# Mutational analysis of a minibinder against WDR60

The target was tetrapod WDR60, represented by a sequence that may cover only one domain. The modelled site comprised a short stretch of strand, neighbouring loops and the C-terminal end of the chain.

Target sequence: LFRPQESGLRSINITAIDFSPFGKPLFLVGCSDGSIRLHHMTSEYPLMQWNDSTKGQPIIALQWALTRPAVFFALDASSNIYIWDLLENDLLPVAKQTVPSEKVVTMTLLGEPEKANGLLGIVLAKESGQLDIQYVKKKWAFPQPDESDKLHSILLQSF

Starting minibinder (87 residues): SLPLDKDKLRKLAKNKVSKMKGLIKGMKEAGASEEIIAEEEKKLKNAEELYEKLKDDDLTDREFLKLRYLLQNIFRDIEVEWAKVQQ

Predicted complex (target, then binder):
């Protein structure tokens, strides 16, 4: 029964899913209405849900940061890229960037176990087949002290 | 599954409904448009209806958790709108 944010006449499709790489049974679900849900595998209902971060643009891709348990990236159908850092703000994205001129069809992270230079990259695949690489600021690439415990505490407040 | 303390969660839900009222009052004081305020007051009305249902002692645990989730989702949506008004 979805009353205030969803109509029973609307169809909402799952358009993206990503599992936390940090050993916690957490995953993100992105939807065609632009909503994002954070789930624990053992819980019937989301731990957190964001209904209006993309102003209705469908979620095309979601991916947890490889180095930060509380950080994830979202791509919407209008080629907006959002950075979420749940330690900084669990209500709104902490950064948004619109990719100009050409539609981004997917994104992924570069250098998953990369520790040589400390860089975390986002690879953007465009409709033309061109790949653009953007590097993530250190604050979203390097974990905070006790970050997993801090994230756990934030998620427990949702009960 | 975790043990469910419905009375504690009902108290928390009541406090969240009260906080929703305060957030909407803050939006009015910050100059949010009448259109925004009307939408947030509609969310509050829906949350109040969910809270009335949540008080039913005959709810199963599953029914209770669903109602709590729906109310919490509304609360978070109002918090998001408040955060946008403050930007």
């Amino acid at each position: 029964l979805f009353r205030p944010q969803e109509s029973g006449l609307r169809s909402i499709n799952i358009t993206a899913i990503d599992f936390s790489p940090f050993g916690k049974p957490l995953f993100l679900v992105g939807c065609s209405d632009g909503s994002i849900r954070l789930h624990h595998m053992t819980s019937e209902y989301p731990l957190m849900q964001w209904n209006d971060s993309t102003k209705g643009q469908p979620i095309i891709a979601l991916q947890w940061a490889l180095t930060r348990p509380a950080v994830f990236f979202a791509l919407d159908a209008s080629s907006n890229i959002y950075i979420w850092d749940l330690l900084e703000n669990d209500l709104l994205p902490v950064a948004k960037q619109t990719v100009p001129s050409e539609k981004v069809v997917t994104m992924t992270l570069l250098g998953e176990p990369e520790k040589a230079n400390g860089l975390l990259g986002i690879v953007l695949a465009k409709e033309s087949g061109q790949l653009d690489i953007q590097y993530v600021k250190k604050k979203w690439a390097f974990p905070q002290p006790d970050e997993s415990d801090k994230l756990h505490s934030i998620l427990l407040q949702s009960f | 599954s975790l043990p469910l303390d419905k009375d504690k969660l009902r108290k928390l839900a009541k406090n969240k409904v009260s906080k929703m009222k305060g957030l909407i009052k803050g939006m009015k004081e910050a100059g949010a448009s009448e259109e925004i305020i009307a939408e947030e007051e509609k969310k509050l009305k829906n949350a109040e209806e969910l809270y009335e249902k949540l008080k039913d002692d005959d709810l199963t645990d599953r029914e209770f958790l669903k109602l709590r989730y729906l109310l919490q989702n509304i609360f978070r949506d109002i918090e998001v709108e408040w955060a946008k008004v403050q930007q």

All structures and outcomes described here were computed rather than measured.

The starting binder engaged the target through helix 3. Binder Arg62, Lys66 and Tyr69 met the target loop from Glu44 to Pro46, while binder Arg68 reached the target's terminal Phe159. Binder Asn73 and Asp77 hydrogen-bonded to target Asn51, Arg76 paired with target Asp90, and the end of the helix lay against target Leu91 and Leu92. Each variant was built from, and compared with, the best binder so far, termed the baseline.

(1) Arg68Ile/Glu79Lys ranked worse than the starting design. Arg68 had rested against target Phe159 and hydrogen-bonded to its backbone, whereas Ile68 made no stable contact, although binder Lys16 and Gln72 took over those interactions. Lys79 still touched target Leu91, but the salt bridge from binder Arg76 to target Asp90 disappeared. Either mutation could have been responsible.

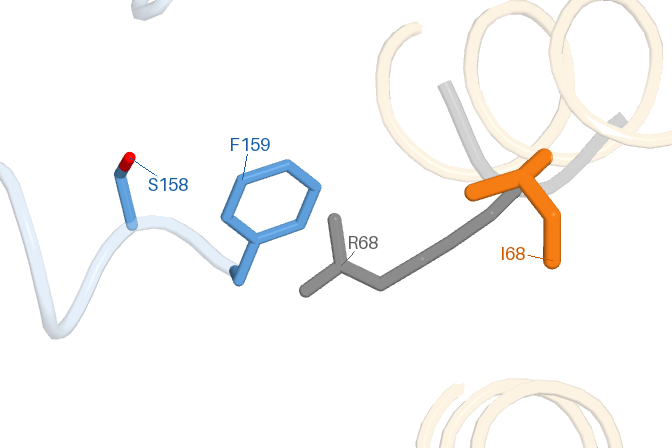
Arg68Ile near target Ser158 and Phe159, with the old side chain in gray, the new one in orange and target residues in blue. Each close-up shows one of several predicted models, with close polar atoms joined by dashes; the discussion ignores those that don't recur across predictions.

(2) Asn73Arg ranked far worse. The hydrogen bond to target Asn51 gave way to packing against target Gln49, suggesting that a long, charged side chain fitted poorly where a short amide had met the target.

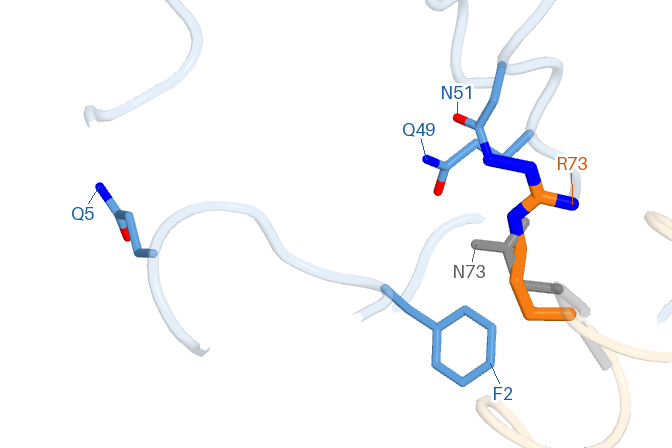
Asn73Arg with target Gln49 and Asn51.

(3) Arg76Glu lowered the ranking. Arginine had lain against target Met48 and engaged target Asp90 through both a salt bridge and a backbone hydrogen bond. The binder now adopted a different pose, with Glu76 contacting target Arg10 and Asn51. A negative charge facing Asp90 probably disfavored the original arrangement.

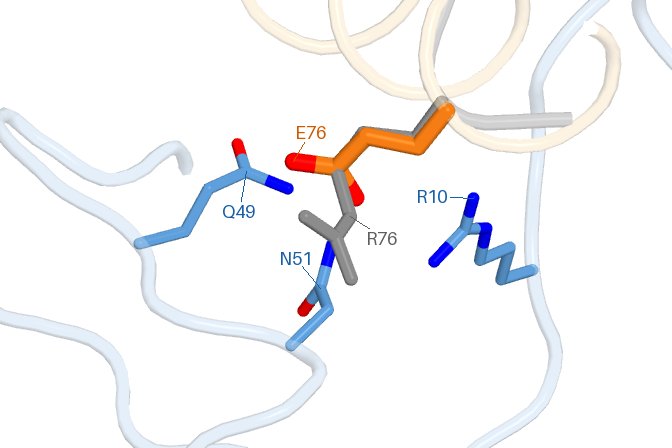
Arg76Glu with target Arg10, Gln49 and Asn51, the old binder superimposed on the new pose.

(4) Leu9Arg/Tyr69Arg ranked far below the baseline, and the binder could not be placed reliably. Tyr69 had covered target Tyr45 and Pro46 and hydrogen-bonded to target Gln49, while Leu9 in helix 1 had lacked a stable target contact. Loss of the aromatic ring was a plausible cause, but the charge added to helix 1 may also have mattered.

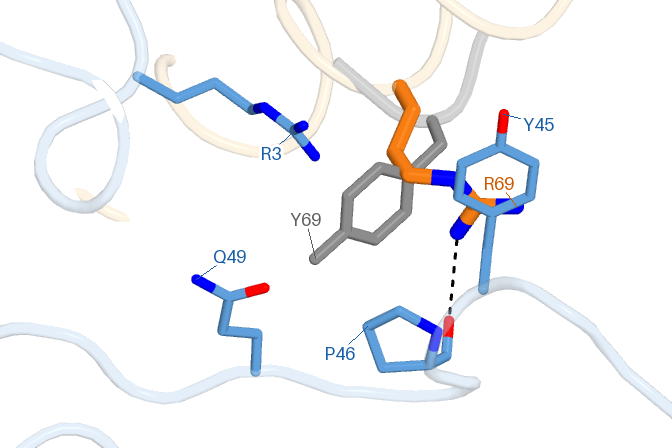
Tyr69Arg with target Tyr45, Pro46 and Gln49.

(5) Asn73Tyr also ranked far worse. Tyrosine kept a hydrogen bond to target Asn51 and packed against it and target Gln49, but binder Asp77 lost its own bond to Asn51. The bulky ring may have disturbed this polar cluster, and added contacts with target Leu91 and Leu92 did not compensate.

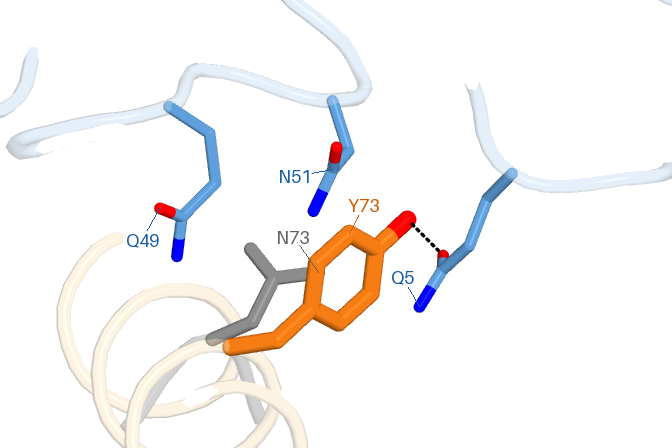
Asn73Tyr with target Gln5, Gln49 and Asn51.

(6) Gln72Lys/Lys84His left the ranking essentially unchanged and was not retained. Gln72 had only grazed target Ser158, whereas Lys72 hydrogen-bonded to the backbone of target Leu47 and joined binder Ala13, Lys16 and Leu71 around target Phe159. His84, however, gave up the lysine's bonds to target Asp52 and most of its contact with target Leu92, and binder Arg76 left target Met48. Gains and losses may have cancelled.

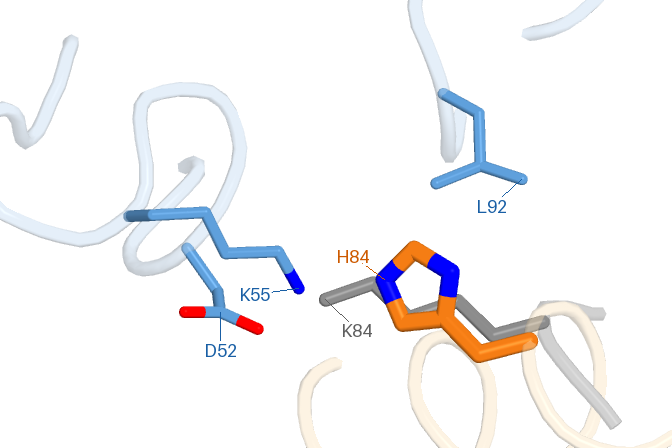
Lys84His with target Asp52, Lys55 and Leu92.

(7) Ala83Gln/Lys84Leu ranked better and became the baseline. Near the end of helix 3, Ala83 had touched only target Leu92; glutamine also reached target Leu91 and hydrogen-bonded to target Asn89. Leu84 stayed against Leu92 while forfeiting the salt bridge and hydrogen bond to target Asp52. Fuller coverage of the leucine-bearing loop apparently outweighed that loss, although neither mutation was tested alone.

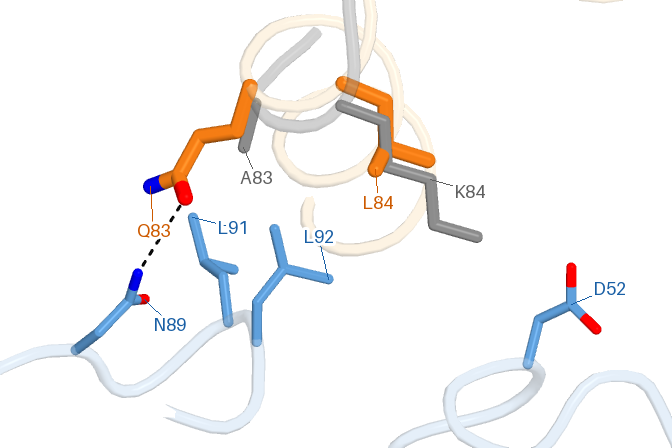
Ala83Gln/Lys84Leu with target Asp52, Asn89, Leu91 and Leu92.

(8) Arg68Lys improved the ranking and was carried forward. Lysine preserved the positive charge and the packing against target Phe159 but lacked arginine's hydrogen bond to that residue's backbone. The contacts did not explain the gain.

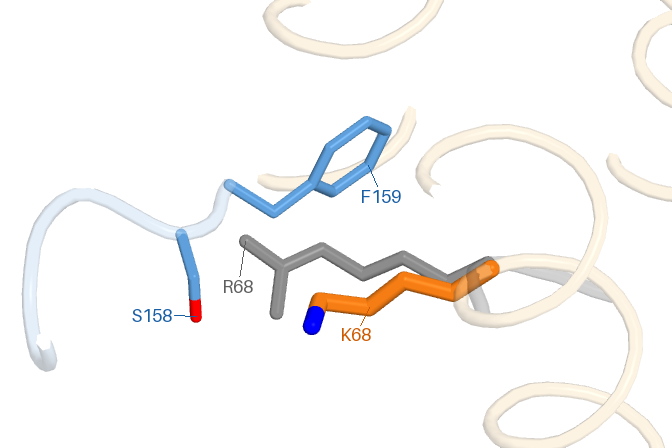
Arg68Lys with target Ser158 and Phe159.

(9) Lys66Arg/Asn73Gln ranked far worse than the new baseline. Arg66 lay against target Tyr45, as lysine had. Gln73 kept the contact with target Gln49 that asparagine made in this baseline but lost the hydrogen bond to target Asn51, and binder Val80 separated from target Leu92. The contacts pointed toward position 73, though this pair alone could not establish the cause.

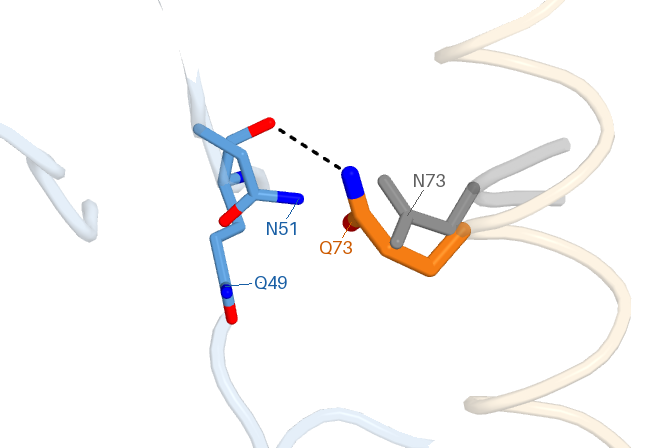
Asn73Gln with target Gln49 and Asn51.

(10) With Leu12Val/Arg62Lys, the design ranked worse. Val12 in helix 1 packed against target Phe159, which leucine had only brushed, but binder Leu71 lost its contact there. Lys62 scarcely reached target Glu44, with which arginine had formed a salt bridge. The shorter reach of lysine was a possible explanation, not separable from the change at position 12.

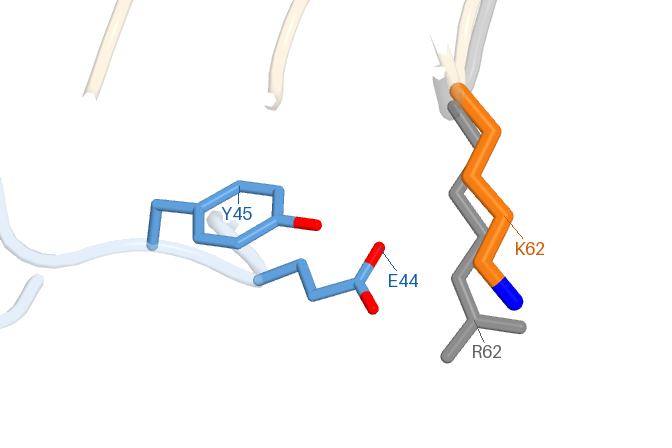
Arg62Lys with target Glu44 and Tyr45.

(11) Lys66Arg alone ranked worse. Contact with target Tyr45 persisted, but binder Asn73 and Asp77 lost their hydrogen bonds to target Asn51, as did binder Gln83 to target Asn89. These distant losses seemed to outweigh new packing by binder Leu2 and Leu9.

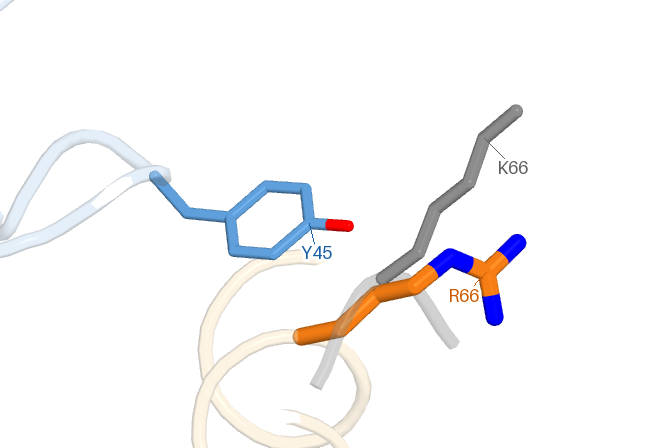
Lys66Arg with target Tyr45.

(12) Asn73Gln alone ranked far worse, so this mutation sufficed for a drop like that of variant 9. The amide, extended by one methylene, bonded to the backbone of target Gln49 instead of to target Asn51, and binder Val80 again lost target Leu92. Together with the arginine and tyrosine results, this suggested a tight size limit at position 73.

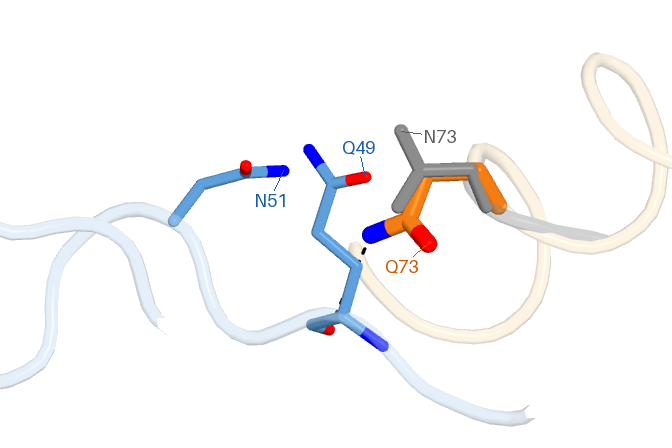
The single mutation Asn73Gln with target Gln49 and Asn51.

(13) Lys66Arg/Leu70Gln ranked better, and both mutations entered the baseline. Position 66 still met target Tyr45, and neither residue at position 70 made stable target contact. Elsewhere, binder Leu9 gained packing against target Phe159, while binder Lys16 and Lys68 hydrogen-bonded to the backbones of target Phe159 and Ser158, respectively. Because Lys66Arg alone had ranked worse, Leu70Gln made the difference in this background, perhaps indirectly through the seating of the helices.

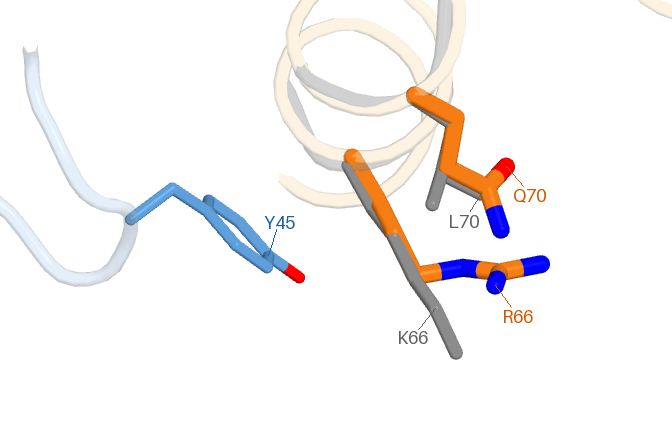
Lys66Arg/Leu70Gln with target Tyr45.

(14) Leu9Glu/Arg76Lys ranked far worse and yielded no reliable binding geometry. In the baseline, Leu9 touched target Phe159, and Arg76 lay across target Met48 and Leu91 while bonding to target Asp90. Glutamate would suit an aromatic neighbour poorly, and lysine lacks arginine's flat, multiply hydrogen-bonding head group, so either mutation could have contributed.

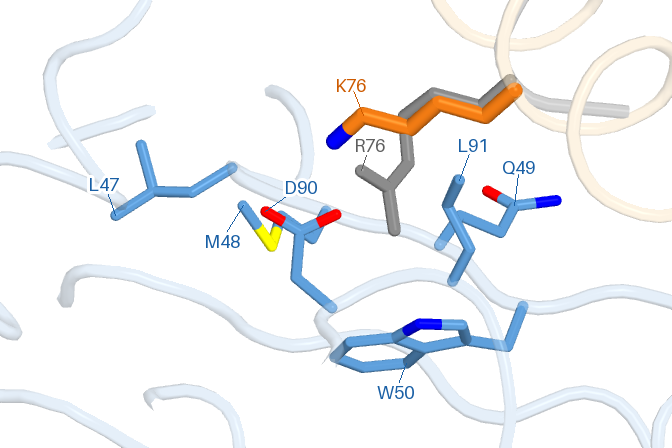
Arg76Lys with target Met48, Asp90 and Leu91, the variant superimposed on the earlier design's pose.

(15) Leu12Glu fell far below the baseline. Glutamate retained the packing against target Phe159 and added hydrogen bonds to its backbone and to target Ser158. However, binder Leu9 lost Phe159, and binder Lys68 lost Ser158. The new bonds probably did not repay the cost of placing a carboxylate in a largely nonpolar cluster.

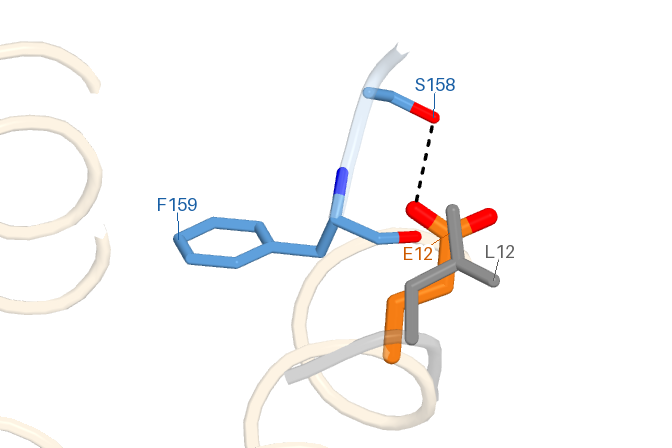
Leu12Glu with target Ser158 and Phe159.

The best design was variant 13, which carried Lys66Arg/Arg68Lys/Leu70Gln/Ala83Gln/Lys84Leu. It ranked far better than the start, and its interface was predicted with confidence.

Final sequence: SLPLDKDKLRKLAKNKVSKMKGLIKGMKEAGASEEIIAEEEKKLKNAEELYEKLKDDDLTDREFLRLKYQLQNIFRDIEVEWQLVQQ

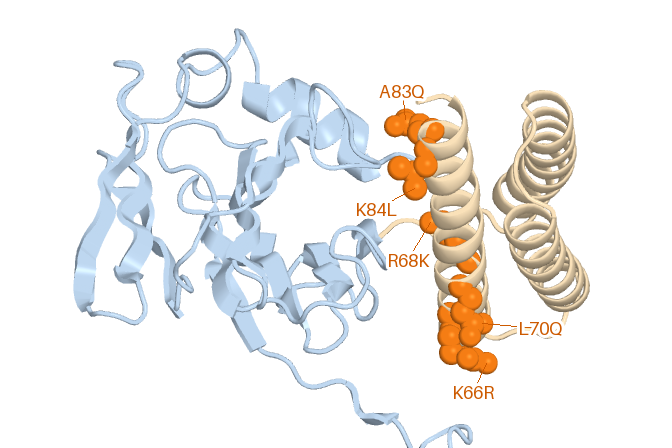
The final complex, with the target in pale blue, the binder in pale orange and side chains that differ from the start as orange spheres.

Overall, the predictions favored a helix with a closely fitted polar centre: binder Asn73 and Asp77 at target Asn51, and binder Arg76 at target Asp90. On one side, the preferred design placed aromatic Tyr69 over target Tyr45 and Pro46, and Arg62 against target Glu44. On the other, it covered the loop bearing target Asn89, Leu91 and Leu92 with an amide at binder position 83 and nonpolar side chains at 80 and 84. Support for these flanking choices came only from contacts and paired mutations. Around target Phe159, the predictions favored nonpolar binder residues (Leu9, Leu12, Ala13 and Phe75), with lysines at 16 and 68 bonding to the nearby target backbone. Arg66 was favored only alongside Gln70. The predictions argued against larger side chains at binder position 73 and acidic ones at 12 or 76 and, less directly, against charge at position 9 or replacement of Arg62 or Arg76 by lysine.